# Reading side chains: a minibinder for an anti-anti-sigma factor

The target is an anti-anti-sigma factor from Nonomuraea solani.

Target sequence: MYGRHPPLTDVTLVPHPLGLKVTGEIDYANRHVLAGALDQALQTGKQDLRLDLSGLTFIDVAGMRVIVAGAGRLPQGRRLILAPVSPQARRLLTLTGWRHASGLHMP

Starting binder: PSFKDRFRAAFKGALRRLIAALRDGDKAAEAAAVAAILATNDYFFRRATTDEERRLLKRGQTGFLDNPDDPDKLEELEENI

Co-folded model of the target and the binder:
């Protein structure tokens, strides 16, 4: 009987300015959804990408690594802009040192 | 030891190593600790078979991540798991 569900995870393309909006939870079961969306966004244009994490209620370390790896695949001069960043995501980025990762920008 | 206890022990150990590496400025130890956190995360999430186990794993990690980012509180974070 399927009566309970975790919060729905959604990754939505935002066209102007180009980016993604993430809501819900990112874990082992759905990390690939985020990775796929980032791959598509990286291939869609040449402008900076914006990543809106305001609706993100949970992300594990491996999920954050997907984001950081995506930023690292950007060509020089193109950035992944994390705005806004939840306190949880900010703390994880600080503890791991990924706050300073190539291609990543936190205003 | 239970599933919960094994997860908390492994995650707490890797977290302690990360905190120490950050304090010492040791980039190699930091990278190793991050790799251990990722490996622990993948190991236990792949083996969780119920929604309760998955919530337990998320709650354990979320508990740490919800604490304020304060140098004086890093030792306190080690005790929250």
């Amino acid at each position: 009987m399927y009566g309970r569900h975790p919060p729905l995870t959604d990754v939505t393309l935002v066209p102007h300015p180009l980016g993604l909006k993430v809501t819900g939870e990112i874990d082992y079961a759905n990390r690939h959804v985020l990775a796929g969306a980032l791959d598509q966004a990286l291939q869609t244009g040449k402008q900076d990408l914006r990543l809106d994490l305001s609706g993100l209620t949970f992300i594990d370390v491996a999920g954050m690594r997907v984001i950081v790896a995506g930023a690292g695949r950007l060509p020089q001069g193109r950035r992944l802009i994390l705005a806004p960043v939840s306190p949880q995501a900010r703390r994880l980025l600080t503890l791991t040192g990924w706050r300073h990762a190539s291609g990543l920008h936190m205003p | 030891p239970s599933f919960k206890d094994r997860f908390r022990a492994a995650f707490k150990g890797a977290l302690r190593r990360l905190i120490a590496a950050l304090r010492d400025g040791d980039k190699a130890a930091e990278a190793a600790a991050v790799a251990a956190i990722l490996a622990t995360n993948d190991y236990f999430f792949r083996r969780a078979t119920t929604d309760e186990e998955r919530r337990l794993l998320k709650r354990g990690q979320t508990g740490f991540l919800d604490n304020p980012d304060d140098p004086d509180k890093l030792e306190e974070l080690e005790e929250n798991i």

All structures and binding outcomes here are computed predictions, not measurements.

## 1. Leu65Ser

After Leu65Ser, does the binder hold the target more or less tightly?

Prediction: Less tightly, it seems. Leu65, in the binder's third helix, rests against the target's Gln88 and Leu92. With serine, no reliable bound arrangement emerges. A small polar side chain probably cannot cover the nonpolar surface that leucine does. The starting binder remains the working design.

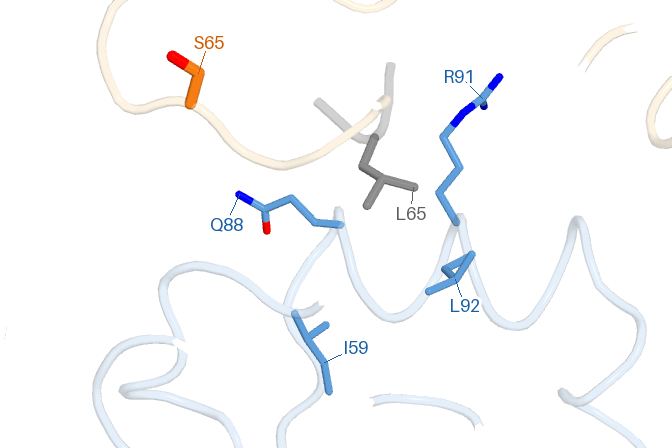
Leu65Ser, laid onto the earlier pose near the target's Ile59, Gln88, Arg91 and Leu92, with the old side chain gray, the new one orange and target residues blue. The close-ups each come from a single predicted structure, whose polar contacts are dashed; the text follows the consensus of the predictions, so the two can differ.

## 2. Lys58Leu

Is binding increased, decreased or unchanged by Lys58Leu?

Prediction: Decreased. The binder's Lys58, also in the third helix, forms salt bridges with the target's Glu25 and Asp27 and lies against its Phe58. The mutant cannot be placed with confidence. Leucine could suit an aromatic neighbor, but offers the acids no positive charge, which may explain the loss. Lysine stays.

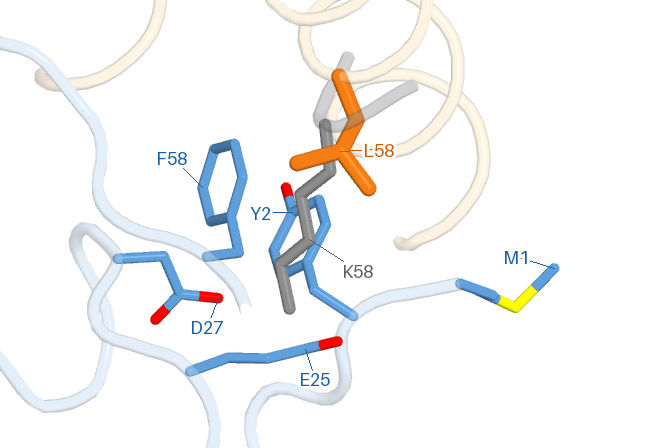
Lys58Leu near the target's Glu25, Asp27 and Phe58.

## 3. Leu74Met

Does Leu74Met damage the interface?

Prediction: No, it likely benefits binding. Neither side chain at this position in the binder's fourth helix makes steady contact with the target, and elsewhere the binder's Phe45 loses touch with the target's Tyr28. The contacts do not explain the gain. This mutant becomes the working design.

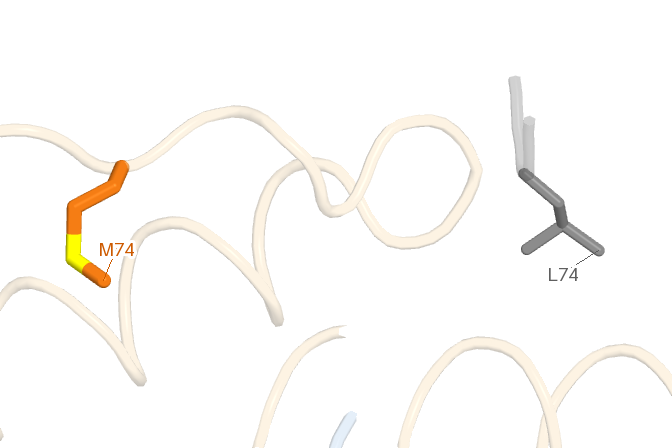
Leu74Met, with the old binder laid onto the new pose and no target residue close enough to draw.

## 4. Thr62Ser + Pro68Phe

Could Thr62Ser + Pro68Phe strengthen binding?

Prediction: Yes, it likely gives a large boost. In the binder's third helix, serine only grazes the target's Phe58 and Gln88, as threonine does. In the following loop, proline just brushes the target's Leu95, whereas phenylalanine settles against both Leu95 and Arg91.

The binder also shifts. Its Leu18 and Leu22 leave the target's Leu95 and its Val34 leaves Trp98, while Val34 and Leu38 move onto Leu95, with Leu38 also reaching Thr96. An aromatic ring covering exposed nonpolar surface is a plausible cause of the gain, but neither replacement is tested alone. Both enter the working design.

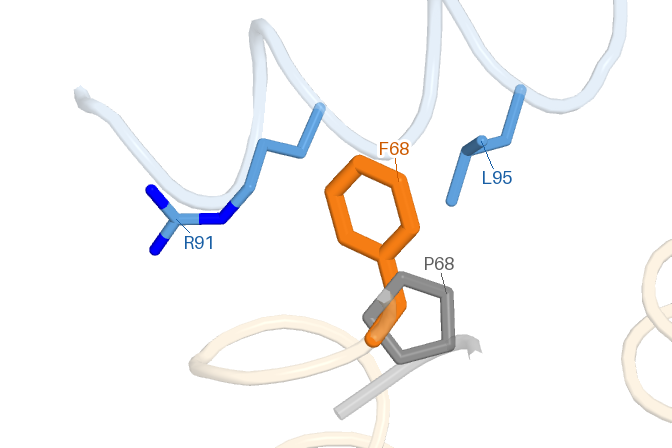
Pro68Phe beside the target's Arg91 and Leu95.

## 5. Arg55Lys

For binding, is Arg55Lys an upgrade or a downgrade?

Prediction: Neither; a sideways move. This position in the binder's third helix keeps its positive charge and has no steady target partner with either residue. A hydrogen bond appears between the binder's Ser62 and the target's Gln88, without evident benefit. The working design keeps arginine.

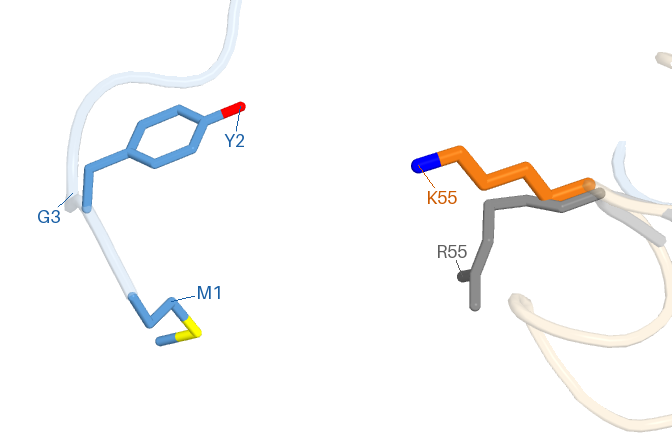
Arg55Lys near the target's Met1, Tyr2 and Gly3.

## 6. Leu38Trp

With Leu38Trp, is the grip on the target tighter or looser?

Prediction: Looser, it seems. Leu38, in the binder's second helix, touches the target's Leu95 and Thr96. Tryptophan reaches Val61 and Leu92 as well, but the binder's Asp42 loses its contact with Val61 and its salt bridge to the target's Arg65. The bulky ring may gain its contacts at a neighbor's expense. Leucine is retained.

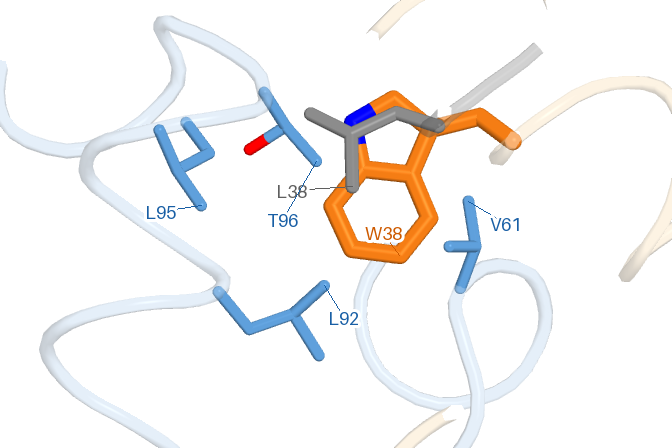
Leu38Trp among the target's Val61, Leu92, Leu95 and Thr96.

## 7. Phe45Met

How should we classify binding after Phe45Met: increased, decreased or unchanged?

Prediction: Increased. Both side chains extend from the binder's second helix to the target's Phe58 and Asp60. Meanwhile, the binder's Leu38 trades the target's Thr96 for the more hydrophobic Leu92. With the partners at position 45 unchanged, the reason is uncertain, though flexible methionine may let the helix seat better than a rigid ring does. Met45 joins the working design.

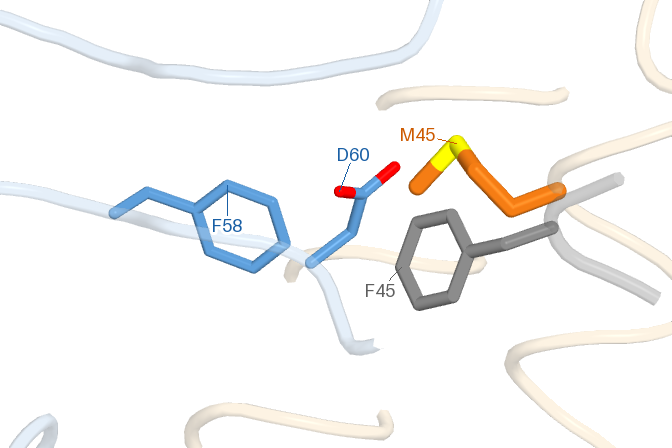
Phe45Met beside the target's Phe58 and Asp60.

## 8. Arg55Gln

Would Arg55Gln harm the interface?

Prediction: No, binding likely holds. Glutamine removes the charge and, like arginine, finds no lasting partner on the target. Together with the lysine mutant, this suggests that binder position 55 contributes little. The working design is unchanged.

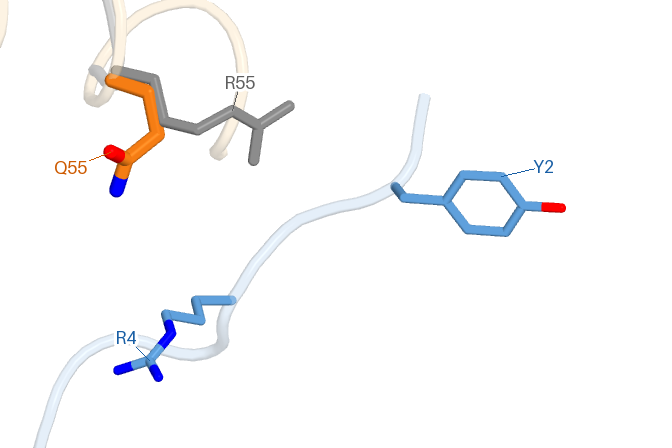
Arg55Gln near the target's Tyr2 and Arg4.

## 9. Leu65Asp + Asp66His

Could Leu65Asp + Asp66His boost binding?

Prediction: No, it likely reduces binding sharply. In the working design, Leu65 nestles among the target's Gln88, Arg91 and Leu92, and its backbone hydrogen-bonds to Arg91. The binder's Asp66 adds a hydrogen bond to Gln88 and a salt bridge to Arg91.

The mutant has no dependable docking position. It puts a charge where nonpolar contact seems useful and removes an acid already paired with arginine. Either could be costly, and neither replacement is kept.

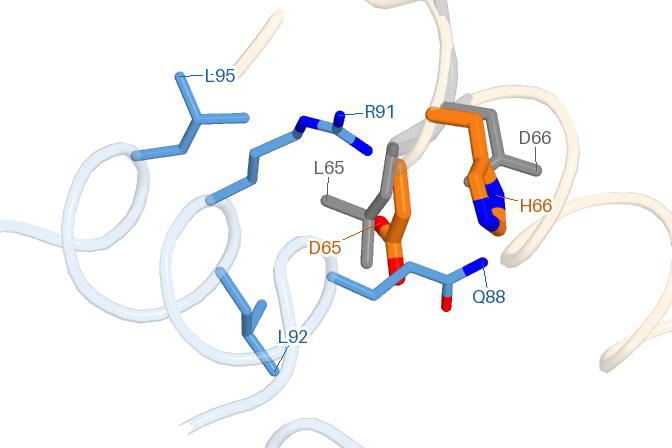
Leu65Asp + Asp66His, laid onto the earlier pose near the target's Gln88, Arg91, Leu92 and Leu95.

## 10. Met45Pro

Is Met45Pro an upgrade or a downgrade for binding?

Prediction: A downgrade. Proline still touches the target's Asp60 but falls short of its Phe58, and the binder's Leu38 slips from the target's Leu92 back to Thr96. Proline also lacks the backbone NH that a helix uses for hydrogen bonding, so both shorter reach and distortion may contribute. Methionine stays.

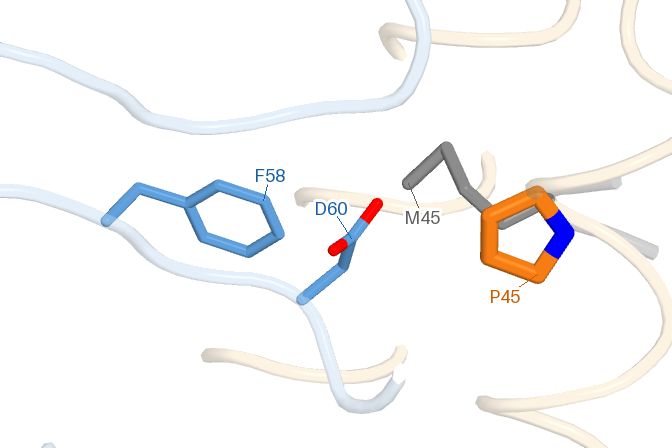
Met45Pro beside the target's Phe58 and Asp60.

## 11. Leu38Met + Asp42Glu

After Leu38Met + Asp42Glu, is binding stronger or weaker?

Prediction: Much weaker, it seems. The binder's Leu38 spans the target's Val61, Leu92 and Leu95, but methionine retains only Leu92. A helical turn away, glutamate preserves aspartate's contact with Val61 and salt bridge to the target's Arg65. The binder's Leu65 also stops resting against Arg91.

Poorer nonpolar packing is a reasonable suspect, although the longer acid could also displace the helix. The working design takes neither replacement.

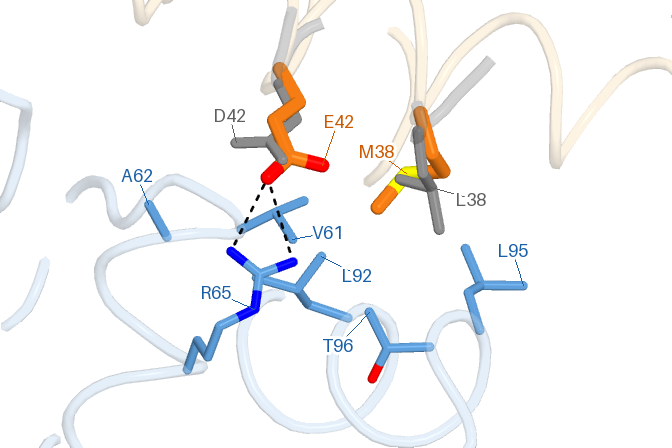
Leu38Met + Asp42Glu near the target's Val61, Ala62, Arg65, Leu92, Leu95 and Thr96.

## 12. Lys58Pro

Does Lys58Pro leave binding increased, decreased or unchanged?

Prediction: Greatly decreased. Lysine's salt bridges to the target's Glu25 and Asp27 are impossible for proline, and no trustworthy complex emerges. As with leucine, losing the charge probably matters, and proline may also kink the binder's third helix. Lys58 remains.

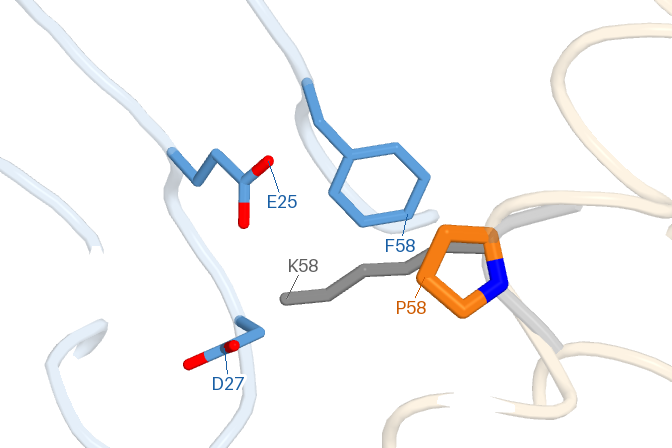
Lys58Pro, laid onto the earlier pose near the target's Glu25, Asp27 and Phe58.

## 13. Leu38Val

Does the interface suffer from Leu38Val?

Prediction: Yes, binding likely suffers. Where leucine fits against the target's Val61, Leu92 and Leu95, valine only skims Val61 and Thr96. It is hydrophobic but apparently too short. Given the tryptophan result, this site seems to care about size and shape as well as oiliness. The working design keeps Leu38.

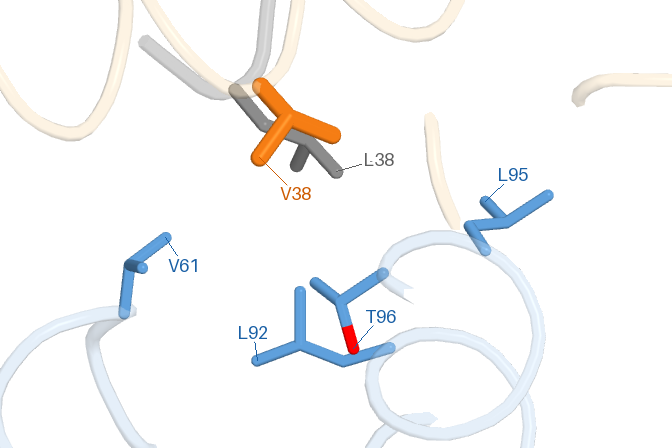
Leu38Val among the target's Val61, Leu92, Leu95 and Thr96.

## 14. Met45Arg

Might Met45Arg improve binding?

Prediction: No, it likely causes a large drop. Arginine keeps methionine's contacts with the target's Phe58 and Asp60 and forms salt bridges to Asp27 and Asp60. However, the binder's Lys58 loses Asp27, and its Asp42 loses the bridge to the target's Arg65.

Arginine seems to compete with lysine for the same acid, so the new ion pairs come at the cost of established ones. Met45 is retained.

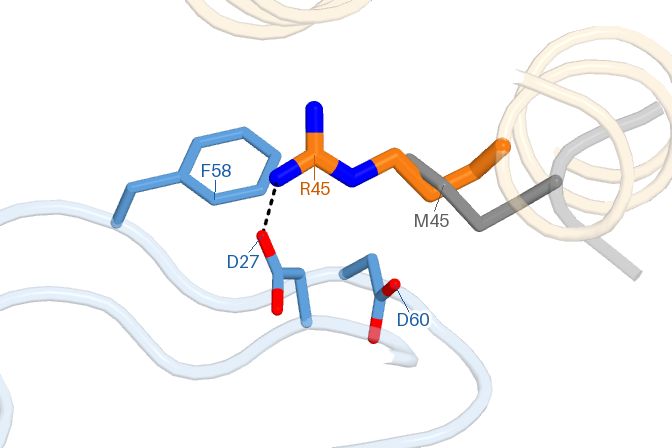
Met45Arg near the target's Asp27, Phe58 and Asp60.

## 15. Leu38Asp

For binding, does Leu38Asp count as an upgrade or a downgrade?

Prediction: A severe downgrade. Aspartate keeps the target's Val61 and pairs with its Arg65, but gives up Leu92 and Leu95. The binder shifts: its Asp42 loses both Val61 and Arg65, its Met45 leaves the target's Phe58, and its Met45 and Arg46 meet Tyr28.

The mutant apparently sacrifices nonpolar packing merely to move a salt bridge from one binder residue to another. Leucine stays.

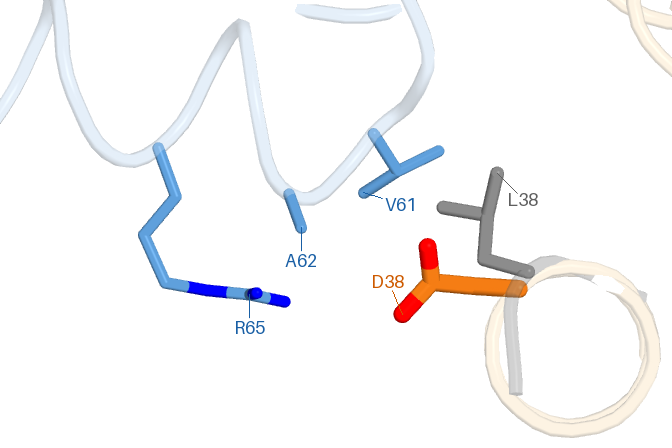
Leu38Asp, with the old binder laid onto the new pose, near the target's Val61, Ala62 and Arg65.

## 16. Gln61Leu

After Gln61Leu, does the binder hold on more or less firmly?

Prediction: More firmly, it seems. Gln61, in the binder's third helix, touches the target's Phe58 and hydrogen-bonds to the backbone of Ile59. Leucine gives up that bond and lies against Phe58 and Asp60. The binder's Met45 moves from Phe58 to Asp27, its Arg46 reaches Tyr28, and its Leu38 loses Leu92.

Nonpolar cover beside the target's aromatic ring may be worth more than a hydrogen bond that water could also supply. This mutant becomes the working design.

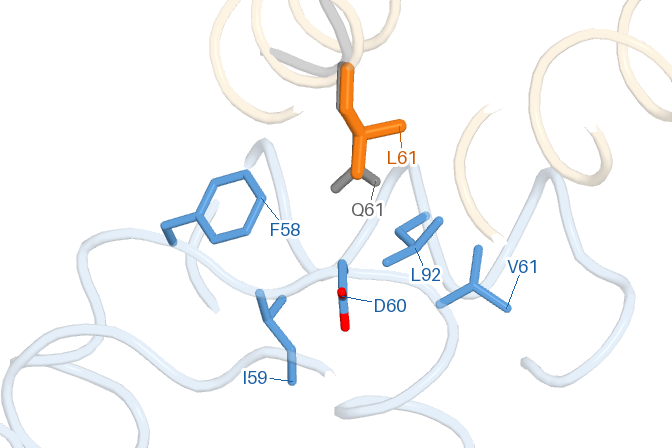
Gln61Leu near the target's Phe58, Ile59, Asp60, Val61 and Leu92.

## 17. Leu65Val + Phe68Tyr

Classify binding after Leu65Val + Phe68Tyr: increased, decreased or unchanged?

Prediction: Essentially unchanged. Valine keeps leucine's contacts with the target's Gln88 and Arg91, including the backbone hydrogen bond, and exchanges Leu92 for Leu95. Tyrosine covers Arg91 and Leu95 as phenylalanine does. Preserving a nonpolar side chain and an aromatic ring seems sufficient, though opposing effects could cancel. The working design stays as it is.

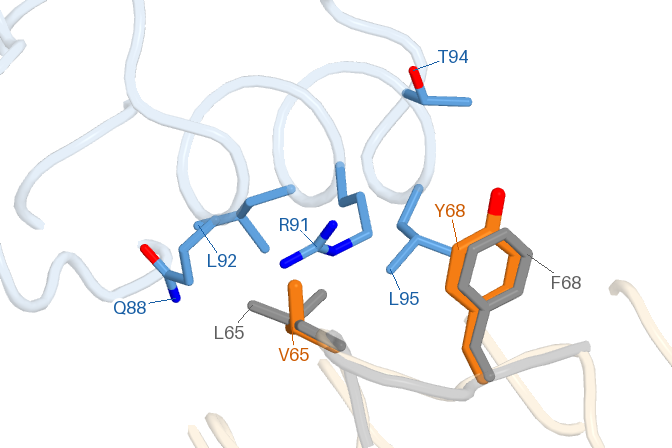
Leu65Val + Phe68Tyr near the target's Gln88, Arg91, Leu92, Thr94 and Leu95.

## 18. Asp42Gly + Met45Gln

Is Asp42Gly + Met45Gln damaging to the interface?

Prediction: Yes, binding likely suffers badly. Glycine loses aspartate's contact with the target's Val61 and its salt bridge to Arg65, and may loosen the binder's second helix. Glutamine touches the target's Asp60, whereas methionine touches Asp27, and the binder's Lys58 loses Asp27 too. The broken ion pairs plausibly matter, but the two replacements cannot be judged separately. Neither is kept.

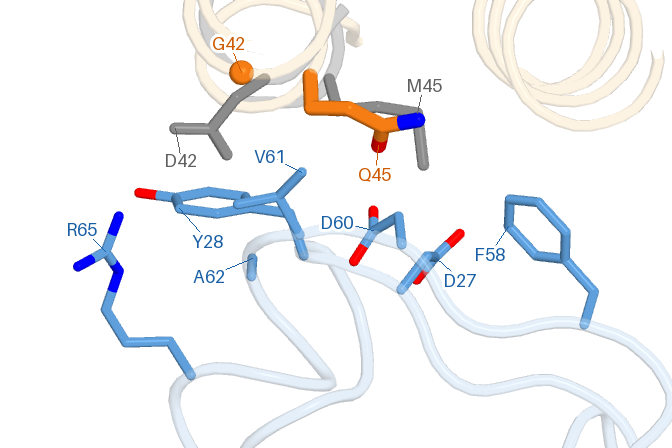
Asp42Gly + Met45Gln near the target's Asp27, Tyr28, Phe58, Asp60, Val61, Ala62 and Arg65.

## What the target wants from a binder

The best design is mutant 16, which carries Phe45Met + Gln61Leu + Thr62Ser + Pro68Phe + Leu74Met. It is predicted to bind far better than the starting binder, with a confidently modelled interface.

Final binder: PSFKDRFRAAFKGALRRLIAALRDGDKAAEAAAVAAILATNDYFMRRATTDEERRLLKRGLSGFLDNFDDPDKMEELEENI

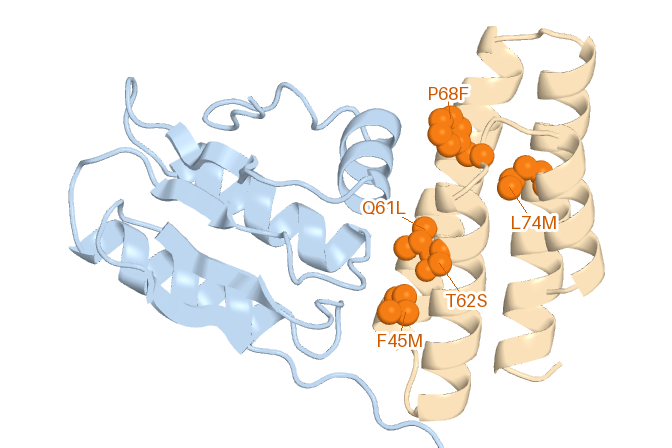
The final complex, with the target pale blue, the binder pale orange and side chains that differ from the start as orange spheres.

The predictions favor nonpolar cover for the target's Leu92 and Leu95, supplied by the binder's Val34, Leu38, Phe64, Leu65 and Phe68. Leucine fares best of the residues tried at binder position 38. Position 65 appears to need a nonpolar side chain, and an aromatic ring suits 68. Around the target's Asp27, Phe58 and Asp60, the favored binder residues are flexible methionine at 45 and leucine at 61.

They also favor keeping the matched charges: the binder's Lys58 with the target's Glu25 and Asp27, its Asp42 with the target's Arg65, and its Asp66 with the target's Arg91. The two binder acids are replaced only alongside other residues, so their individual value is less certain. Binder position 55 appears tolerant, and the benefit of Met74 remains unexplained.

The predictions argue against proline in the contacting helices, small polar or acidic residues at the nonpolar sites, and bulk or charge that takes a partner away from a neighbor. Against this target, a new contact has to be weighed against whatever it displaces.